User: This antibody Fv is designed against a six-bladed beta-propeller from Chloroflexota, possibly just one domain of it. How does it sit?

Target: MQKRISETSVAVDEIAQGGSRDIWVSVGYGANLVHRYSRDGGYNFTIDGSHGAGHFNCPHGIFIDRRRDLPELYVADRANSRIQVFDLEGRLIWSFGSDF

Starting design: VH: QVQLQQPGAELVKPGASVKLSCKASGYSYTYYDMHWVKQRPGRGLEWIGRIHLENGNTKYNEKFKSKATLTVDKPSSTAYMQLSSLTSEDSAVYYCARTSAIIGKADNYWGQGTTVTVSS VL: QAVVTQESALTTSPGETVTLTCRSSTGAVAYRHFTNWVQEKPDHLFTGLIGGTTNRAPGVPARFSGSLIGNKAALTITGAQTEDEAIYFCALYYNGIWVFGGGTKLTVL

Predicted structure:
Amino acid sequence: MQKRISETSVAVDEIAQGGSRDIWVSVGYGANLVHRYSRDGGYNFTIDGSHGAGHFNCPHGIFIDRRRDLPELYVADRANSRIQVFDLEGRLIWSFGSDF
Amino acid sequence: QVQLQQPGAELVKPGASVKLSCKASGYSYTYYDMHWVKQRPGRGLEWIGRIHLENGNTKYNEKFKSKATLTVDKPSSTAYMQLSSLTSEDSAVYYCARTSAIIGKADNYWGQGTTVTVSS
Amino acid sequence: QAVVTQESALTTSPGETVTLTCRSSTGAVAYRHFTNWVQEKPDHLFTGLIGGTTNRAPGVPARFSGSLIGNKAALTITGAQTEDEAIYFCALYYNGIWVFGGGTKLTVL
């Protein structure tokens, strides 16, 4: 039995926007996690969404928004029909998209 | 420095319930979890469950889902575990441990444990 | 339920390198198990050493390192010291729950 395993999305915290060059990776089917790595590939930490709005379900697209004073990590929590938004230490800022 | 204060001992009767406390001093509970762990001699450690101290969300080991109930009282900085329908199998040392809510961090701090004795 | 297995006891000497292992009944230990290592010293003194397989807790001496070796998680103490005599537990993460190993009693003679 074969399942899709190519559900990884990658976002780089770009230095041009004041970022650390750290690498964020979302992993969908089965794992349902978002990992942070240092630029050199060293593992930093992982979030599963449970301390936020709830466990991720098939997380997909991720995006780092540094257009404001505080950087934000957007995680498309796809199977839960919502976006969860975290700071770069993995703490929930807010969530949306599950209303109505 | 965070200190987790647990009562040293609880003596309880079979069939009763007991509510174990874990009082933190010093720090806000923001973005931390409280875990509860059972230790019996010769049986190692068993993870009971955790509660997110910020939002009260819980996760339980299925083995303990009908035995343990985790709560937090944020104003008093105290986490609680209630054990119900006590039997001799519940006699153990029970620890609270505070960890980051972020997986992969190792910075955790343990209470010294409460010895629960269920006497018939 | 997964069973997590550790050596029951190991003996080493000051200055030697010793490796403790942590095996999962479900298969190979991977990074997604976020292996934790904790040290228990007398009178129920627990200290977190390693989280996320490799990450040392603040203040933990550099002689402690975590890794994956073969199908197991490993805690390596490079240059063991007499104060490292303790019981060491690993814990593995399985989709929201943690399972502890039985603990390894490390003796440093």
């Amino acid at each position: 039995m074969q399942k899709r395993i190519s559900e990884t999305s990658v976002a780089v915290d770009e230095i041009a926007q004041g970022g650390s060059r750290d690498i964020w990776v979302s992993v969908g089917y089965g794992a349902n996690l978002v990992h942070r790595y240092s630029r050199d590939g060293g593992y930093n930490f992982t979030i599963d969404g449970s301390h936020g709005a709830g466990h991720f379900n098939c997380p997909h697209g991720i995006f780092i928004d540094r257009r404001r004073d505080l950087p934000e990590l957007y995680v498309a929590d796809r199977a839960n029909s919502r976006i969860q938004v975290f700071d770069l230490e993995g703490r929930l800022i807010w969530s949306f998209g599950s209303d109505f | 420095q965070v200190q987790l204060q647990q009562p040293g001992a609880e003596l309880v009767k079979p069939g009763a319930s007991v509510k174990l406390s874990c009082k933190a001093s010093g720090y806000s509970y923001t973005y931390y979890d409280m875990h509860w762990v059972k230790q019996r001699p010769g049986r190692g450690l068993e993870w009971i469950g955790r509660i997110h101290l910020e939002n009260g969300n819980t996760k339980y080991n299925e083995k303990f889902k009908s035995k343990a109930t985790l709560t937090v009282d944020k104003p008093s900085s105290t986490a609680y575990m209630q054990l119900s329908s006590l039997t001799s199998e519940d006699s153990a040392v029970y620890y609270c441990a505070r960890t980051s809510a972020i997986i992969g961090k190792a910075d955790n701090y343990w209470g010294q444990g409460t010895t629960v004795t269920v006497s018939s | 339920q997964a069973v997590v297995t550790q050596e029951s006891a190991l003996t080493t000497s000051p200055g030697e390198t010793v490796t403790l292992t942590c095996r999962s009944s479900t298969g190979a230990v991977a990074y997604r198990h976020f292996t934790n290592w904790v040290q228990e010293k007398p009178d129920h003194l627990f200290t977190g050493l390693i989280g996320g397989t490799t990450n040392r807790a603040p203040g933990v001496p550099a002689r402690f390192s975590g890794s994956l070796i073969g199908n197991k998680a490993a805690l390596t103490i490079t240059g063991a010291q007499t104060e490292d005599e303790a019981i060491y537990f690993c814990a593995l993460y399985y989709n929201g729950i943690w399972v502890f190993g039985g603990g390894t009693k490390l003796t440093v003679l």

Model: Every structure and effect described here is a model's prediction, plausible but untested. H: and L: mark the antibody's heavy and light chains, each numbered sequentially; unprefixed residues are the target's.

In CDR-H3, H:Ile102, H:Ile103 and H:Lys105 lie along the target strand holding Phe45, Thr46 and Ile47. CDR-H2 hydrogen-bonds to the Ser50–His51 loop, and H:Tyr31 leans on Arg91. L:Phe34 covers Leu33, His35, Tyr43 and Thr46, while L:Tyr93 hydrogen-bonds to Asp48.

User: What happens with L:Gly52 to Arg and L:Asn95 to Thr?

Model: Computed binding goes down. The original residues, in CDR-L2 and CDR-L3, only graze Tyr43 and Gly30. The variant cannot be placed reliably, so the cause is unclear.

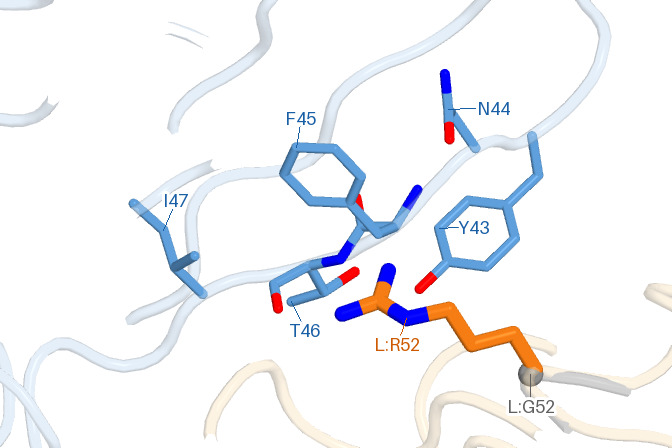
L:Gly52 to Arg, overlaid on the earlier pose near Tyr43–Ile47, with the old side chain gray, the new orange and target residues blue. In every panel, a dashed line is a polar contact in that particular model; a bond that most other predictions lack is treated as absent in the text.

User: And H:Asn55 to Tyr with H:Gly104 to Asp?

Model: Predicted binding is greatly reduced, with no dependable pose. H:Asn55 hydrogen-bonded to the His51 backbone, and H:Gly104 skimmed Tyr43 and Asn44. Either larger side chain might fit poorly.

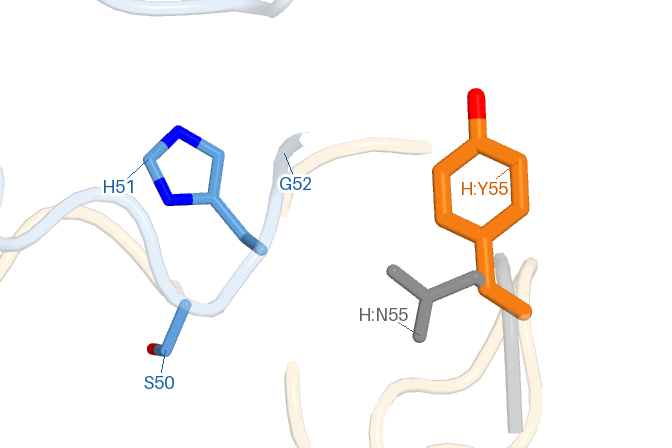
H:Asn55 to Tyr, overlaid on the earlier pose near Ser50, His51 and Gly52.

User: What about H:Tyr31 to Phe and H:His52 to Tyr?

Model: This variant outperforms the start in silico and becomes the current lead. In CDR-H1, H:Phe31 loses the hydrogen bond to the Leu92 backbone but rests against Gly90 and Arg91. H:Tyr52 gives up histidine's hydrogen bonds to Ser50 and His51 while staying against His51, which H:Asp33 now touches and hydrogen-bonds. Close packing may outweigh the lost bonds, though neither mutation is tested alone.

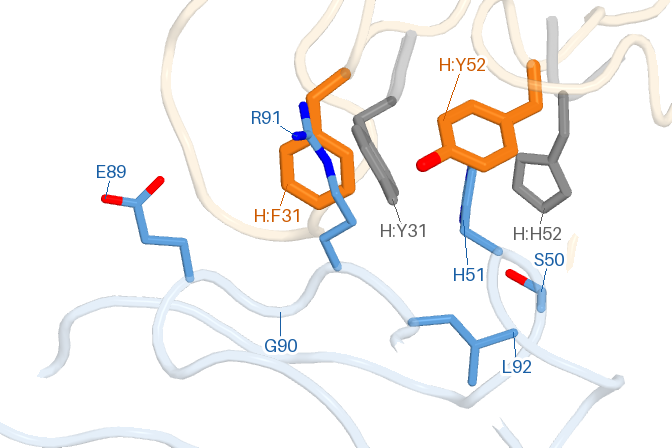
H:Tyr31 to Phe and H:His52 to Tyr, with Ser50, His51 and Glu89–Leu92.

User: H:Thr30 to Val with H:Ile103 to Val?

Model: Computed binding falls steeply, and the pose becomes uncertain. H:Thr30 only brushed Arg91. H:Ile103 bonded through its backbone to Tyr43 and Thr46, with its side chain across Thr46 and Asp48; the shorter valine may underfill that spot.

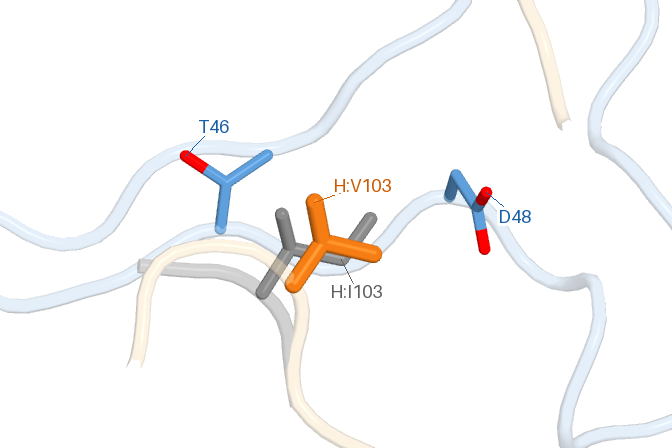
H:Ile103 to Val, beside Thr46 and Asp48.

User: How do H:Tyr52 to Phe and L:Phe34 to His fare?

Model: They underperform badly in silico, leaving no trustworthy pose. H:Tyr52 lay against His51, and L:Phe34, in CDR-L1, against Leu33 and Thr46. A more polar ring may suit Leu33 poorly, though the missing tyrosine hydroxyl could also matter.

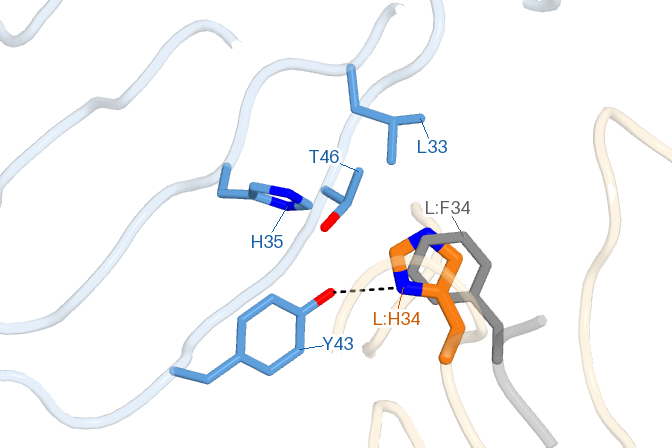
L:Phe34 to His, among Leu33, His35, Tyr43 and Thr46.

User: Suppose H:Phe31 goes back to Tyr, with H:Gly104 to Arg?

Model: Predicted binding is sharply reduced, and the model cannot settle on a pose. H:Phe31 covered Gly90 and Arg91, but tyrosine fitted there originally, so suspicion falls on arginine crowding Tyr43 and Asn44.

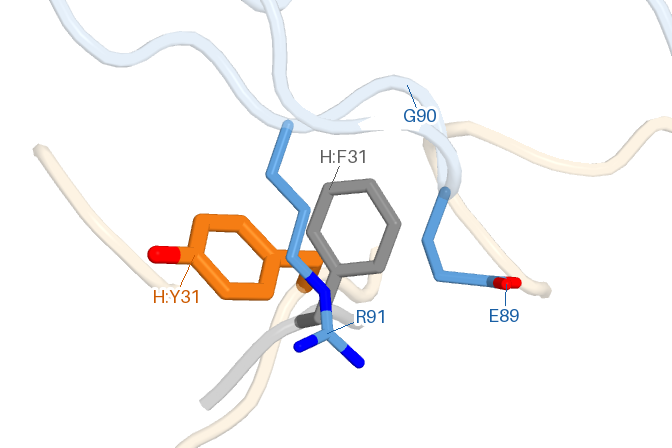
H:Phe31 to Tyr, beside Glu89, Gly90 and Arg91.

User: What of H:Ile102 to Leu and H:Ile103 to Thr?

Model: Computed binding drops a long way, without a reliable pose. Leucine changes the shape that met Phe45 and Ile47, while threonine offers Thr46 and Asp48 less hydrocarbon. Either could loosen CDR-H3.

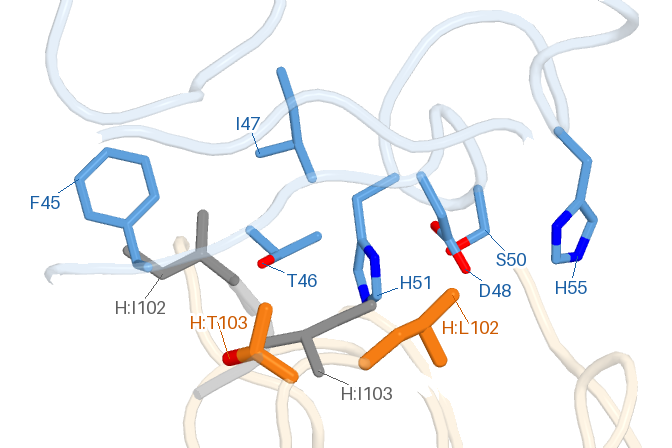
H:Ile102 to Leu and H:Ile103 to Thr, overlaid on the earlier pose near Phe45–Asp48.

User: And H:Tyr52 to His with H:Ile103 to Lys?

Model: The variant underperforms heavily in silico and has no clear placement. Histidine already worked beside His51 at the start. Lysine seems the likelier problem, replacing a compact, branched group against Thr46 with a flexible, charged one, even with Asp48 nearby.

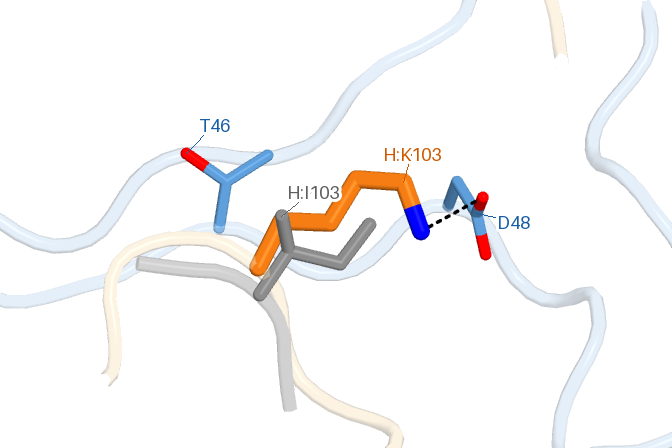
H:Ile103 to Lys, beside Thr46 and Asp48.

User: What do H:Ile102 to Gln and L:Tyr93 to Trp do?

Model: Predicted binding is improved, making this the current lead. H:Gln102 leaves Ile47 but keeps Phe45, and its amide hydrogen-bonds to both the side chain and backbone of Glu89. In CDR-L3, L:Trp93 trades a hydrogen bond to Asp48 for broad ring contact with Leu33 and Asp48. Either could help. Elsewhere, H:Arg50 gains a bond to Ser50, and the H:Ala101 backbone loses one to His51.

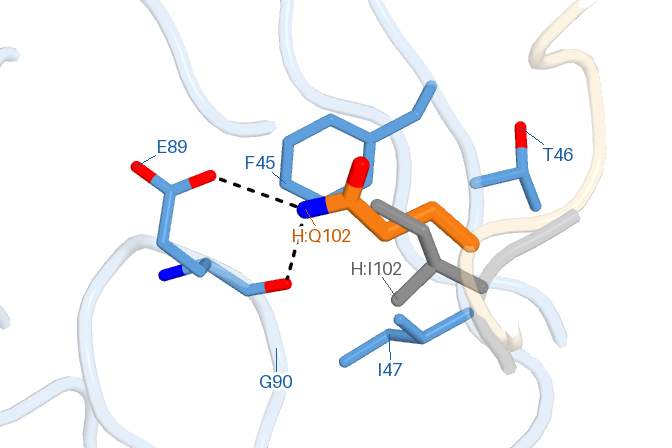
H:Ile102 to Gln, with Phe45–Ile47, Glu89 and Gly90.

User: H:Gln102 to Phe with L:Phe34 to Tyr?

Model: Computed binding goes down sharply, and no convincing pose emerges. Phenylalanine cannot make glutamine's bonds to Glu89, and tyrosine adds a hydroxyl where L:Phe34 nestled against Leu33, Tyr43 and Thr46.

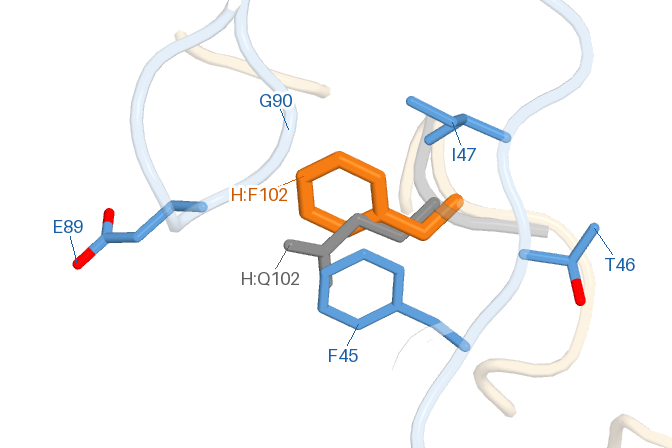
H:Gln102 to Phe, with Phe45–Ile47, Glu89 and Gly90.

User: How about H:Arg50 to Asn and H:Gly104 to Pro?

Model: Predicted binding is much reduced, with the pose in doubt. Asparagine may be too short for arginine's bond to Ser50, and proline could distort CDR-H3 beside Tyr43 and Asn44.

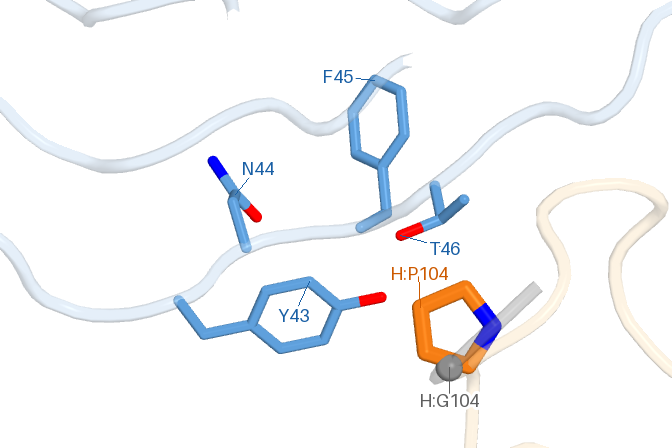
H:Gly104 to Pro, beside Tyr43–Thr46.

User: And H:Asp33 to Gly with H:Gln102 to Glu?

Model: In silico, this underperforms by a wide margin. Glycine drops aspartate's hold on His51. H:Glu102 keeps Phe45 but loses the bonds to Glu89, plausibly because the two negative charges repel. Contacts from H:Phe31 to Glu89, H:Arg50 to Ser50 and L:Trp93 to Leu33 also disappear.

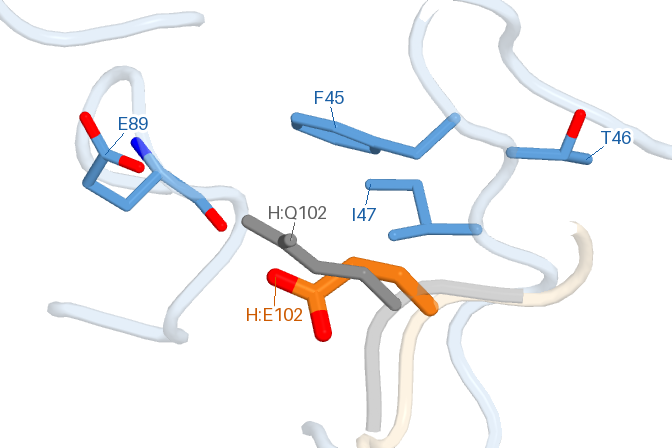
H:Gln102 to Glu, with Phe45–Ile47 and Glu89.

User: What about L:His33 to Leu and L:Thr35 to Tyr?

Model: Computed binding goes up, and this becomes the current lead. Neither CDR-L1 position touches the target consistently, before or after. H:Ile103 gains contact with Ile47, while H:Arg50 loses its Ser50 bond. The effect may be indirect; the contacts do not explain it.

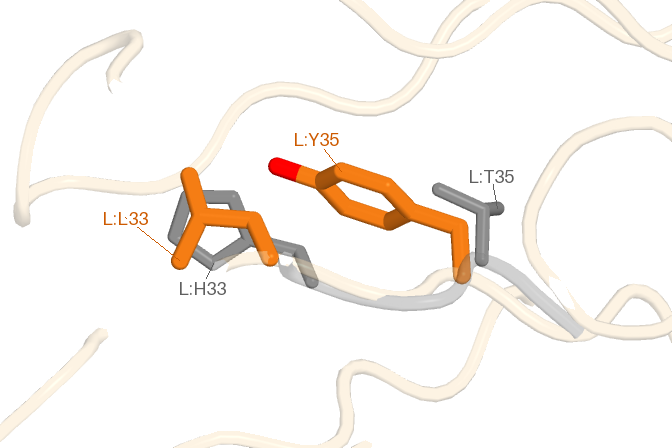
L:His33 to Leu and L:Thr35 to Tyr, with no target residue close enough to draw.

User: H:Ser100 to Pro with H:Gln102 to Ile?

Model: Predicted binding is reduced. Neither serine nor proline engages the target, and H:Ile102 keeps Phe45 but cannot hydrogen-bond to Glu89. H:Phe31 also loses Glu89 and H:Ile103 loses Ile47, losses that H:Arg50 reaching Ser50 and His51 apparently cannot offset.

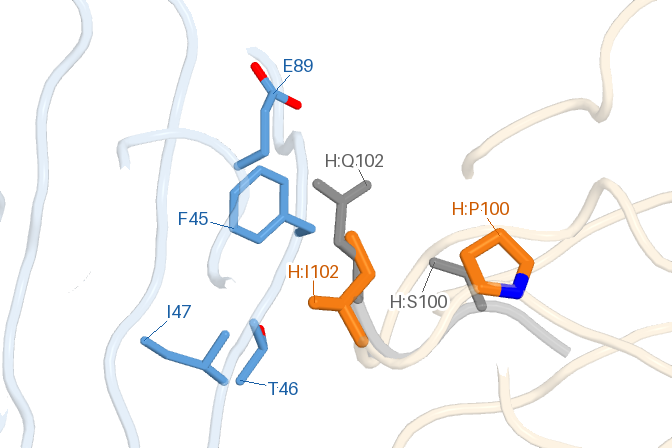
H:Ser100 to Pro and H:Gln102 to Ile, with Phe45–Ile47 and Glu89.

User: And H:Glu54 to Tyr with H:Gln102 to Ile?

Model: Computed binding goes far down. In CDR-H2, H:Glu54 formed a salt bridge with Arg91, whereas tyrosine finds no lasting partner. H:Ile102 meets Phe45, Ile47 and Gly90 but forfeits the Glu89 bonds. H:Phe31 and H:Ile103 again lose Glu89 and Ile47, and H:Lys105 swaps its Asn44 bond for a salt bridge with Glu89. The steeper fall suggests that the Arg91 bridge matters.

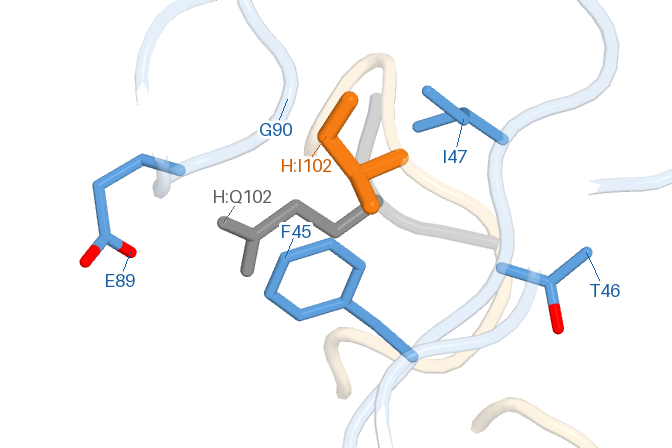
H:Gln102 to Ile, with Phe45–Ile47, Glu89 and Gly90.

User: What happens with H:Phe31 to Leu and H:Ile103 to Thr?

Model: The pair underperforms severely in silico. H:Leu31 retains Arg91 but loses Glu89 and Gly90. H:Thr103 preserves the backbone bonds and Thr46 contact, yet loses Ile47 and Asp48. Although H:Thr30 gains a bond to Arg91, both smaller side chains cover less surface, probably explaining the drop.

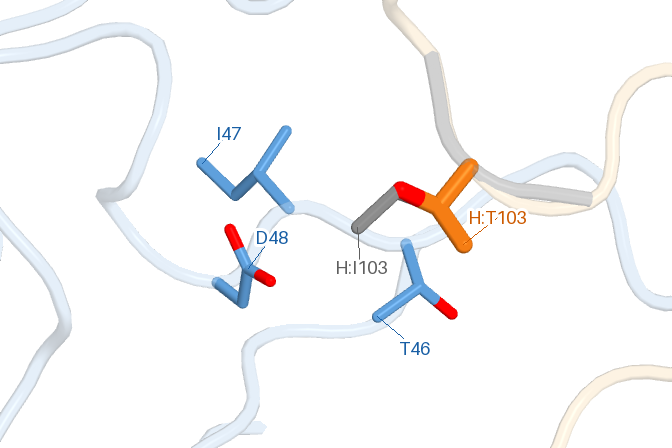
H:Ile103 to Thr, beside Thr46, Ile47 and Asp48.

User: And H:Asp33 to Thr with H:Ala101 to Phe?

Model: Predicted binding is reduced. H:Thr33 still hydrogen-bonds to His51 but fits less closely. H:Phe101 extends from His51 to Glu89, Gly90 and Arg91, while H:Phe31 loses Glu89 and Gly90, suggesting the rings compete for space. H:Ile103 loses Ile47 too, and new CDR-H2 bonds to Ser50 and His51 evidently do not compensate.

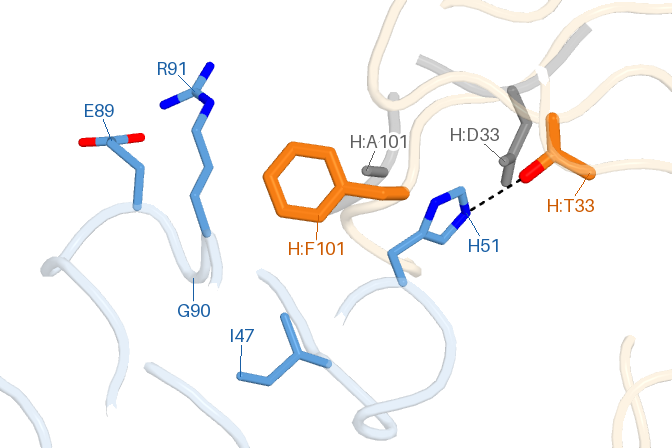
H:Asp33 to Thr and H:Ala101 to Phe, with Ile47, His51 and Glu89–Arg91.

User: Which design is best overall, and what does this target want?

Model: The current lead, carrying H:Phe31, H:Tyr52, H:Gln102, L:Leu33, L:Tyr35 and L:Trp93, far outperforms the start in silico, with a confidently modelled interface.

Final design: VH: QVQLQQPGAELVKPGASVKLSCKASGYSYTFYDMHWVKQRPGRGLEWIGRIYLENGNTKYNEKFKSKATLTVDKPSSTAYMQLSSLTSEDSAVYYCARTSAQIGKADNYWGQGTTVTVSS VL: QAVVTQESALTTSPGETVTLTCRSSTGAVAYRLFYNWVQEKPDHLFTGLIGGTTNRAPGVPARFSGSLIGNKAALTITGAQTEDEAIYFCALWYNGIWVFGGGTKLTVL

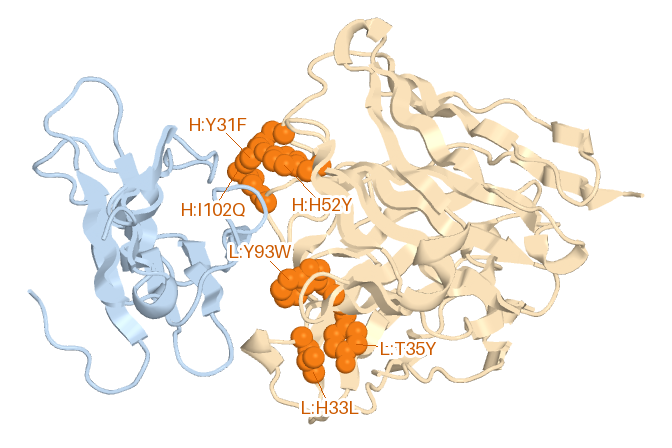
The whole final complex, with the target pale blue, the binder pale orange and side chains differing from the start as orange spheres.

Mutations always came in pairs, so individual preferences are inferences. Along the target's Asn44–Ile47 strand, the predictions favor isoleucine at H:103, combining backbone bonds with hydrophobic cover, and glycine at H:104, with H:Lys105 meeting Asn44 and Phe45. At H:102 they favor a neutral amide that lies against Phe45 and bonds to Glu89.

Around that core, they favor aromatic rings: H:Phe31 over Glu89–Arg91, H:Tyr52 against His51, and L:Phe34 and L:Trp93 against Leu33. Acidic H:Asp33 and H:Glu54 suit His51 and Arg91 respectively.

They argue against shorter or charged residues at H:103, replacing H:Gly104, a negative charge facing Glu89, more polar rings at L:34, and bulk at H:101 that competes with H:Phe31.